Biochemist: The target is a DUF6881 domain-containing protein from Enterobacterales.

Target sequence: MKYIKVHWDHLFDDEPTELYSEIDDSRYEVRKVEVFSTGELIFSDQSTPKDISTLGELPIPSLNEINKDSQFKAIYIDADEFENVWIKAIKK

Starting nanobody sequence: QVQLVESGGALVQPGGSLRLSCAASGFTVNDYRMSWYRQAPGKEREWVAAIKSESGETSYEDSVKGRFTISRDDARNTVYLQMNSLKPEDTAVYYCARIAPGEVFVPDYWGQGTQVTVSS

Predicted complex (target, then binder):
Amino acid sequence: MKYIKVHWDHLFDDEPTELYSEIDDSRYEVRKVEVFSTGELIFSDQSTPKDISTLGELPIPSLNEINKDSQFKAIYIDADEFENVWIKAIKK
Amino acid sequence: QVQLVESGGALVQPGGSLRLSCAASGFTVNDYRMSWYRQAPGKEREWVAAIKSESGETSYEDSVKGRFTISRDDARNTVYLQMNSLKPEDTAVYYCARIAPGEVFVPDYWGQGTQVTVSS
Repeated sequence: MKYIKVHWDHLFDDEPTELYSEIDDSRYEVRKVEVFSTGELIFSDQSTPKDISTLGELPIPSLNEINKDSQFKAIYIDADEFENVWIKAIKK
Repeated sequence: QVQLVESGGALVQPGGSLRLSCAASGFTVNDYRMSWYRQAPGKEREWVAAIKSESGETSYEDSVKGRFTISRDDARNTVYLQMNSLKPEDTAVYYCARIAPGEVFVPDYWGQGTQVTVSS
């Protein structure tokens, strides 16, 4: 598993500003936390109903490809950083 | 067949204005987040503006706020970029892109680009 954090710079009212993803060896998201400017956390995993899931259906591009888009700043993070935000999201 | 065709690029003097068009076929633009990107020679492609599916809410890169306006005409299935107060640093090839359904940062279709040159 790899873990990524993406900062998304935008002015939309209803989109996240930080995205945390756990991705498998084929780069598909298996867990995700979206963080909104209000501090709200929304999470999704493989058991989340499709009509409310925020998991992407396509493989996550390389970080270099994501970072070519000036809206985004993507980095790899460790499993502990991901788990900390995941635990916060599921406790709500 | 999904297709995006940009037009409206031209040579213009600093302070001038242009309107770019992105004509879409094979899908309804209102159903997708649509974006404009640009790429200057020797530089990385950068995001310029986006318009959300349905709501039409817009977002802009800081350097173009107040000068550029993204809009959509659902009847013509076309996305526009109105560019005012053009500067030499706005010189680039401008691309229209569709963001893949259900994705945040994965464009699935791009236009061929239209050249904008801002020069005295």

Structural biologist: The structures and rankings here are all computed, and none rests on a measured affinity.

Biochemist: What does V104→I do in the nanobody's CDR3?

Structural biologist: V104 rests against the target's W8, L19 and F72. The variant ranks about level with the starting design, which remains the current lead. Isoleucine keeps W8 and F72 but loses L19, so the extra carbon seems to offer no advantage on this hydrophobic patch.

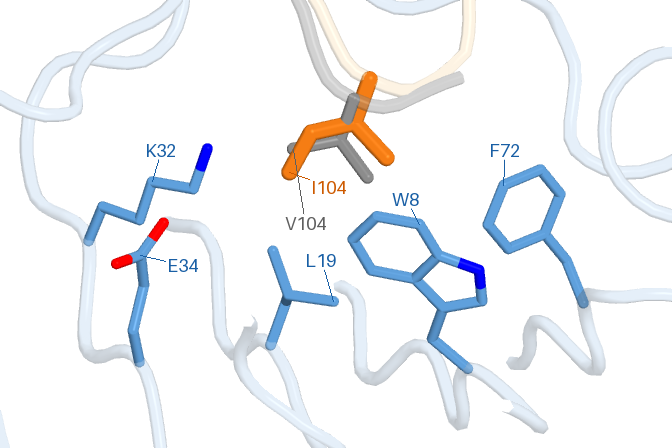
V104→I, with the old side chain in gray, the new one in orange, and target residues including W8, L19 and F72 in blue. In every panel, a dashed line is a polar contact in that particular model; the text follows the consensus of the predictions, so the two can differ.

Biochemist: And next door, F105→G?

Structural biologist: F105 nestles among the target's V6, I60, P61, I66 and F72. With glycine, predicted binding is weaker. The complex cannot be modelled reliably, so its contacts are unknown, but removing the ring probably leaves those nonpolar residues without a partner.

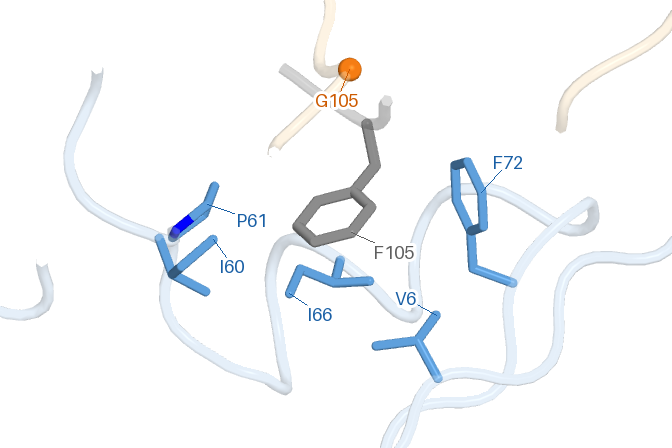
F105→G laid onto the earlier design's pose, beside target V6, I60, P61, I66 and F72.

Biochemist: How about E57→Q in CDR2?

Structural biologist: The binder's E57 touches target F12 and D13 and hydrogen-bonds to the D13 backbone, with its negative charge close to both D13 and D14. This variant ranks higher and becomes the current lead. Glutamine keeps the F12 contact and the backbone bond, and also bonds to the D13 side chain. Elsewhere, binder E44 gains a salt bridge to target K68. The neutral amide likely relieves repulsion while giving the aspartate a hydrogen-bond donor.

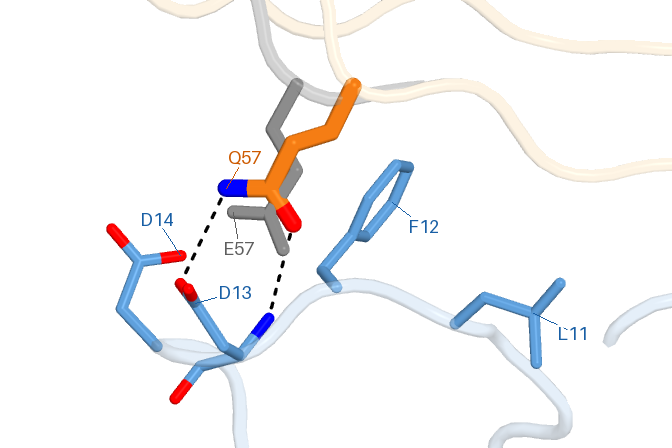
Binder E57→Q beside target L11, F12, D13 and D14.

Biochemist: With Q57 in place, what happens with R33→E in CDR1?

Structural biologist: R33 lies against the target's W8 and F12. The mutation underperforms in silico. Glutamate finds no lasting contact, although binder R45 picks up a salt bridge to target E65. A shorter, negative side chain is presumably a poor match for aromatic rings next to an acidic loop.

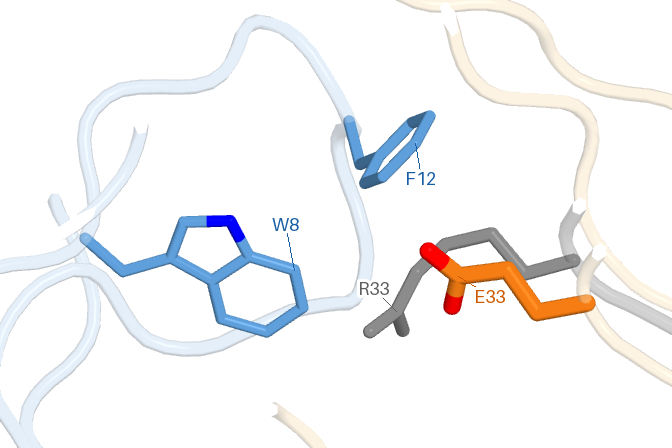
R33→E with target W8 and F12.

Biochemist: What about F105→R?

Structural biologist: That replaces the ring sitting among target V6, I60, P61, I66 and F72, and the variant comes out far behind in the prediction. Its placement on the target is too uncertain to read contacts from. My inference is that a charged group is costly to bury in such a nonpolar site.

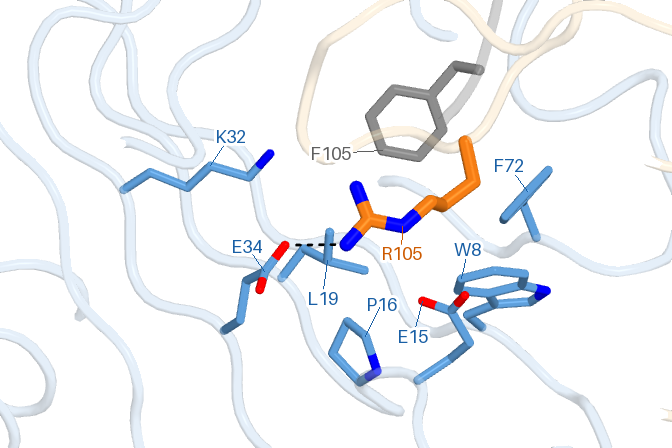
F105→R, shown with target residues including W8, E15, L19, E34 and F72.

Biochemist: How does V104→Y fare?

Structural biologist: Valine's partners on the target are W8, L19 and F72. Tyrosine makes a poorer predicted binder. It touches W8, P16 and L19 and hydrogen-bonds to target E34, but gives up F72. Since isoleucine is tolerated, the site seems to suit a compact aliphatic group better than a large ring, even one that adds a hydrogen bond.

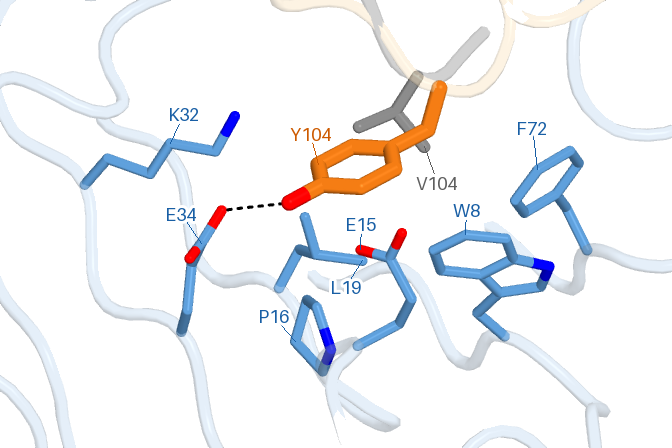
V104→Y among target residues including W8, P16, L19, E34 and F72.

Biochemist: And the same residue one position along, F105→Y?

Structural biologist: Phenylalanine occupies the target's hydrophobic cluster of V6, I60, P61, I66 and F72. Tyrosine outperforms it in silico, so Y105 joins Q57 in the current lead. The new ring still meets V6, I60, I66 and F72, though P61 drops out in this model. Keeping an aromatic ring probably preserves the fit that glycine and arginine cannot supply. No new hydrogen bond appears, and the contacts don't explain the gain itself.

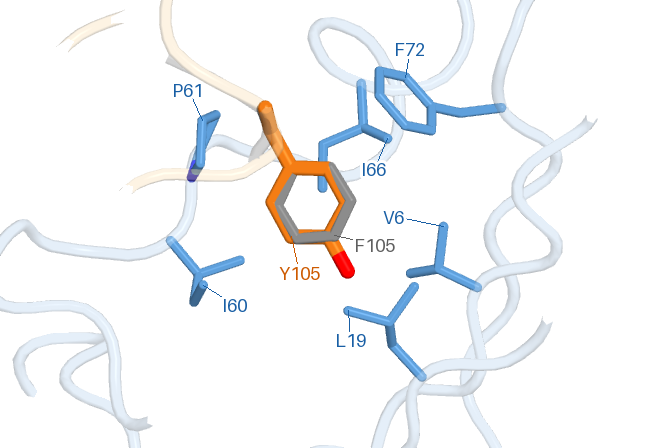
F105→Y with target V6, L19, I60, P61, I66 and F72.

Biochemist: What does R33→Y do?

Structural biologist: Arginine leans on target W8 and F12, and with tyrosine there, predicted binding is much weaker. Y33 keeps both neighbors and adds contact and a hydrogen bond with target E15, while binder V104 loses target L19. That hardly accounts for so large a drop. Both glutamate and tyrosine remove a positive charge near an acidic stretch of the target, which may be their shared problem.

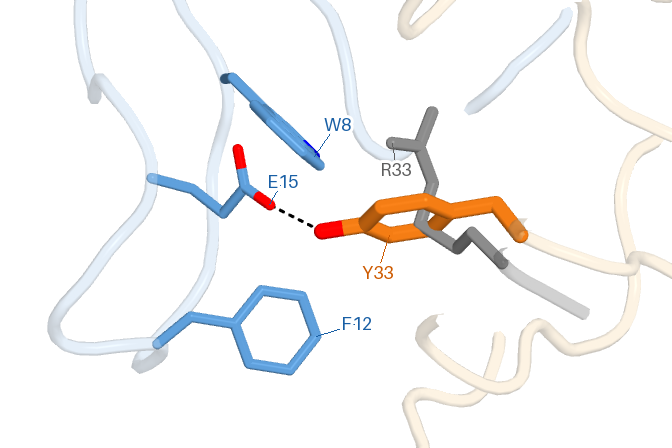
R33→Y beside target W8, F12 and E15.

Biochemist: Back in CDR3, what about E103→S?

Structural biologist: E103 lies along target G56 and L58 and hydrogen-bonds to the backbone of the target's E57 and L58. The variant ranks lower. Serine only grazes target K32 and I60. Binder R33 gains a salt bridge to target E15, and the backbone of binder G102 bonds to K32, but binder Q57 loses its bond to the target's D13 backbone and V104 loses target L19. Serine is probably too short to reach the backbone that glutamate holds.

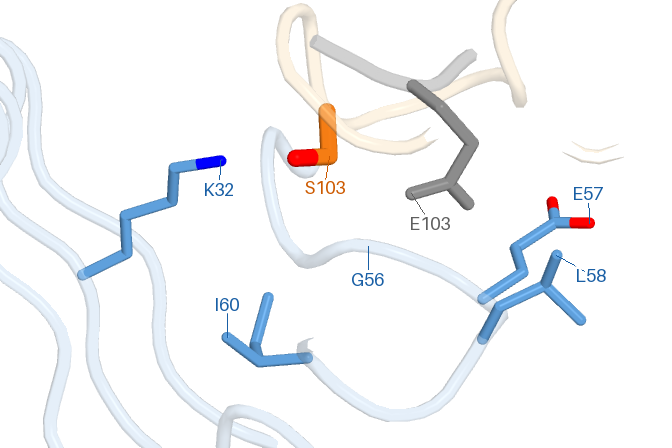
E103→S with target K32, G56, E57, L58 and I60.

Biochemist: And S59→F in CDR2?

Structural biologist: S59 sits against target F12. Phenylalanine gives a far poorer predicted binder. The ring spreads across target W8, H10, F12 and Q71, yet binder R33 loses F12 and binder Q57 loses its bond to the target's D13 backbone. It looks as though the added bulk makes its own contacts by displacing its neighbors.

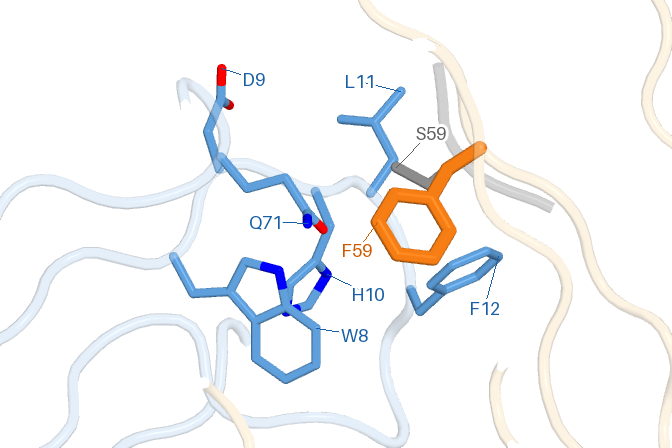
S59→F among target residues including W8, H10, F12 and Q71.

Biochemist: What comes of I99→Y in CDR3?

Structural biologist: I99 has no consistent contact with the target. The variant comes out ahead in the prediction, and the current lead now carries Q57, Y99 and Y105. Tyrosine only brushes target Q71, which is too little to explain the result. It might support the conformation of CDR3, but that is conjecture.

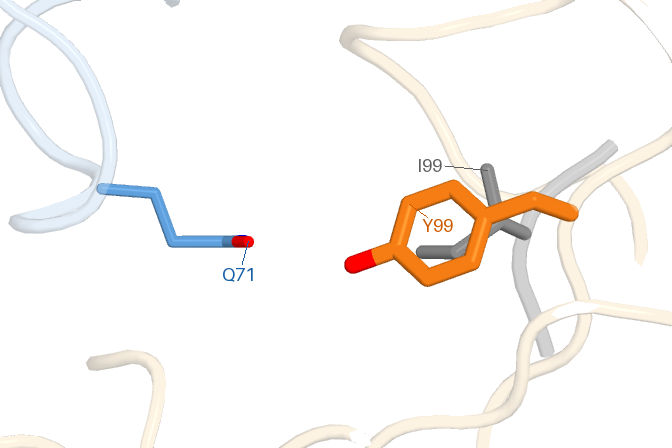
I99→Y near target Q71.

Biochemist: On that background, how does E103→Y do?

Structural biologist: In the current lead, E103 hydrogen-bonds to the backbone of target E57 and touches L58. Tyrosine underperforms in silico. It lies against target G56 and L58 without making the backbone bond, which suggests that covering this surface is no substitute for the carboxylate's polar contact.

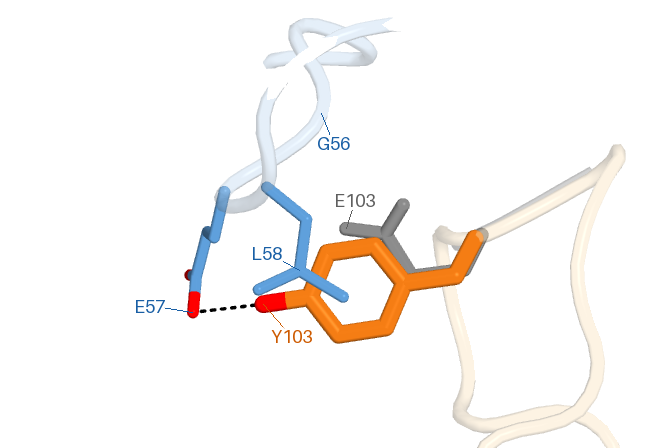
E103→Y beside target G56, E57 and L58.

Biochemist: What about T58→S in CDR2?

Structural biologist: The binder's T58 makes only glancing contact with target F12. The ranking is essentially unchanged, so the current lead keeps threonine. Serine skims target L11 and F12, and the missing methyl group appears to matter little at this edge of the interface.

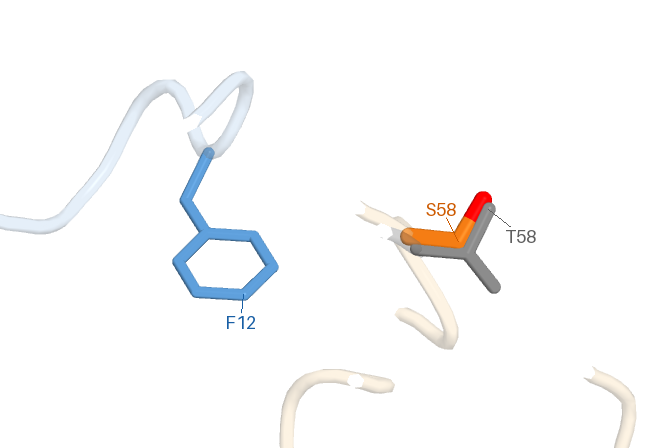
T58→S near target F12.

Biochemist: And V106→I in CDR3?

Structural biologist: V106 rests on target P61. Predicted binding is about the same, and valine stays. Isoleucine meets the same proline and nothing new, so either branched side chain seems adequate.

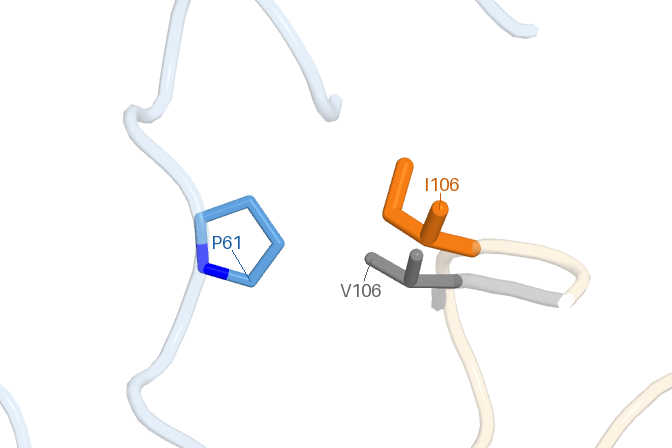
V106→I beside target P61.

Biochemist: What happens with E103→H?

Structural biologist: Glutamate holds the backbone of target E57 and lies against L58. Histidine comes out behind in the prediction. It keeps L58 but lacks the hydrogen bond. Meanwhile, binder Q57 gains contact with target D13, and binder Y105 loses target P61, which it does touch in the current lead. As with tyrosine, the missing backbone bond is the likeliest cause.

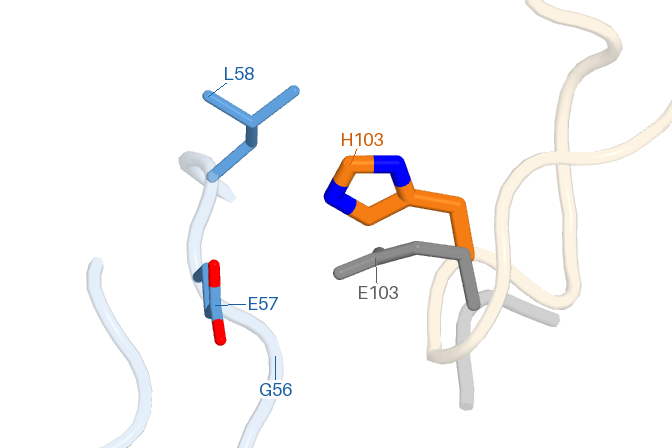
E103→H with target G56, E57 and L58.

Biochemist: How about Q57→L on the binder?

Structural biologist: Q57 touches target F12 and hydrogen-bonds to both the backbone and the side chain of D13. This variant ranks far lower. Leucine retains F12, but its side chain cannot form hydrogen bonds. Taken with the glutamate comparison, this suggests that being uncharged is not enough here, and that the residue also needs a polar tip for D13.

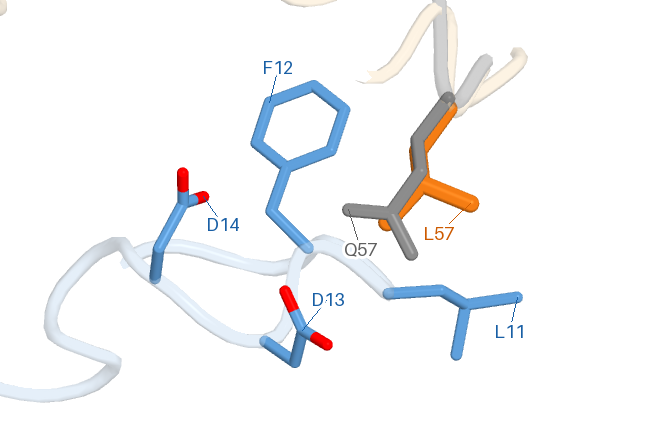
Q57→L beside target L11, F12, D13 and D14.

Biochemist: What does E103→S do now that Y99 is present?

Structural biologist: Glutamate's partners are still the target's E57 backbone and L58. Predicted binding is again weaker with serine, which makes only faint contact with L58. The same result on both backgrounds supports the idea that this position needs glutamate's reach and its backbone hydrogen bond.

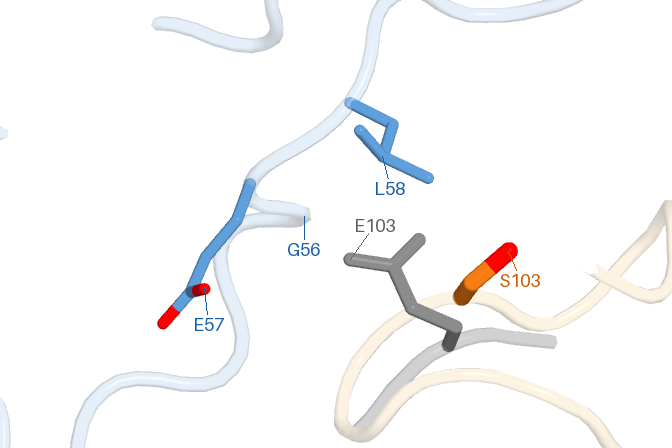
E103→S near target G56, E57 and L58.

Biochemist: And S59→R?

Structural biologist: Serine's contact is with target F12. Arginine underperforms by a wide margin in silico. It lies against target D9, H10 and F12, forms a salt bridge with D9 and hydrogen-bonds to that residue's backbone. Those contacts look favorable and don't explain the drop. Since phenylalanine also does badly, I suspect that a large side chain here disturbs how the target's loop sits against the nanobody.

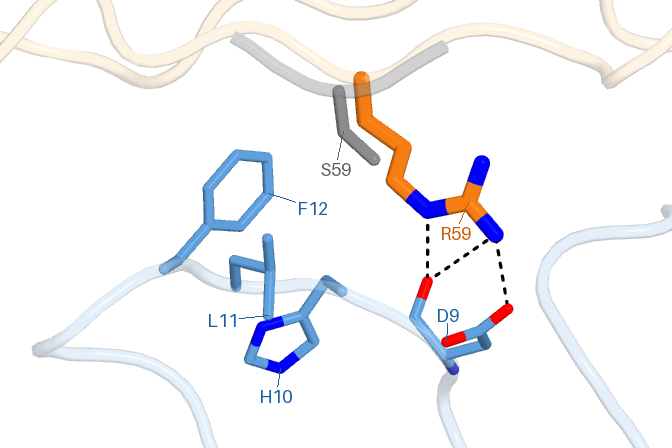
S59→R with target D9, H10, L11 and F12.

Biochemist: Which design ranks highest overall?

Structural biologist: The one carrying E57→Q + I99→Y + F105→Y. It ranks far higher than the starting design, and its interface is modelled with confidence.

Final sequence: QVQLVESGGALVQPGGSLRLSCAASGFTVNDYRMSWYRQAPGKEREWVAAIKSESGQTSYEDSVKGRFTISRDDARNTVYLQMNSLKPEDTAVYYCARYAPGEVYVPDYWGQGTQVTVSS

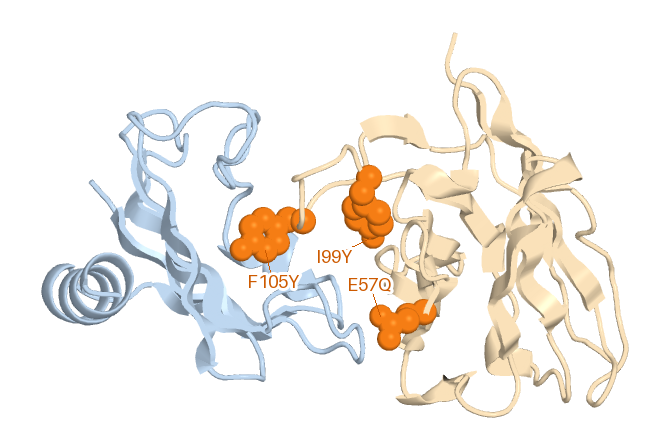
The whole final complex, with the target in pale blue, the binder in pale orange and the side chains that differ from the start as orange spheres.

Biochemist: So what does this target want from a binder?

Structural biologist: In CDR3, the predictions favor an aromatic residue at 105, tyrosine over phenylalanine, for the target's V6, I60, P61, I66 and F72. They favor a compact aliphatic residue at 104 against target W8 and F72, and glutamate at 103 to bond to the backbone of target E57. Valine or isoleucine serves at 106, and tyrosine is preferred to isoleucine at 99 for reasons that remain unclear.

Around the target's F12 and the acidic D13, D14 and E15, they favor a neutral hydrogen-bonding glutamine at binder position 57 and a small serine at 59, with arginine at 33 against target W8. Binder K52 forms salt bridges with D14 and E15, while framework residues Y37, E44 and W47 meet the target's K68, D69 and Q71, though no variant tests those binder positions.

The predictions argue against glycine or arginine at 105, a large ring at 104, bulk at 59, an acidic or purely hydrophobic side chain at 57, and giving up R33 or E103. Added contacts alone are a poor guide, since the variants that gain them at 33, 59 and 104 all rank lower.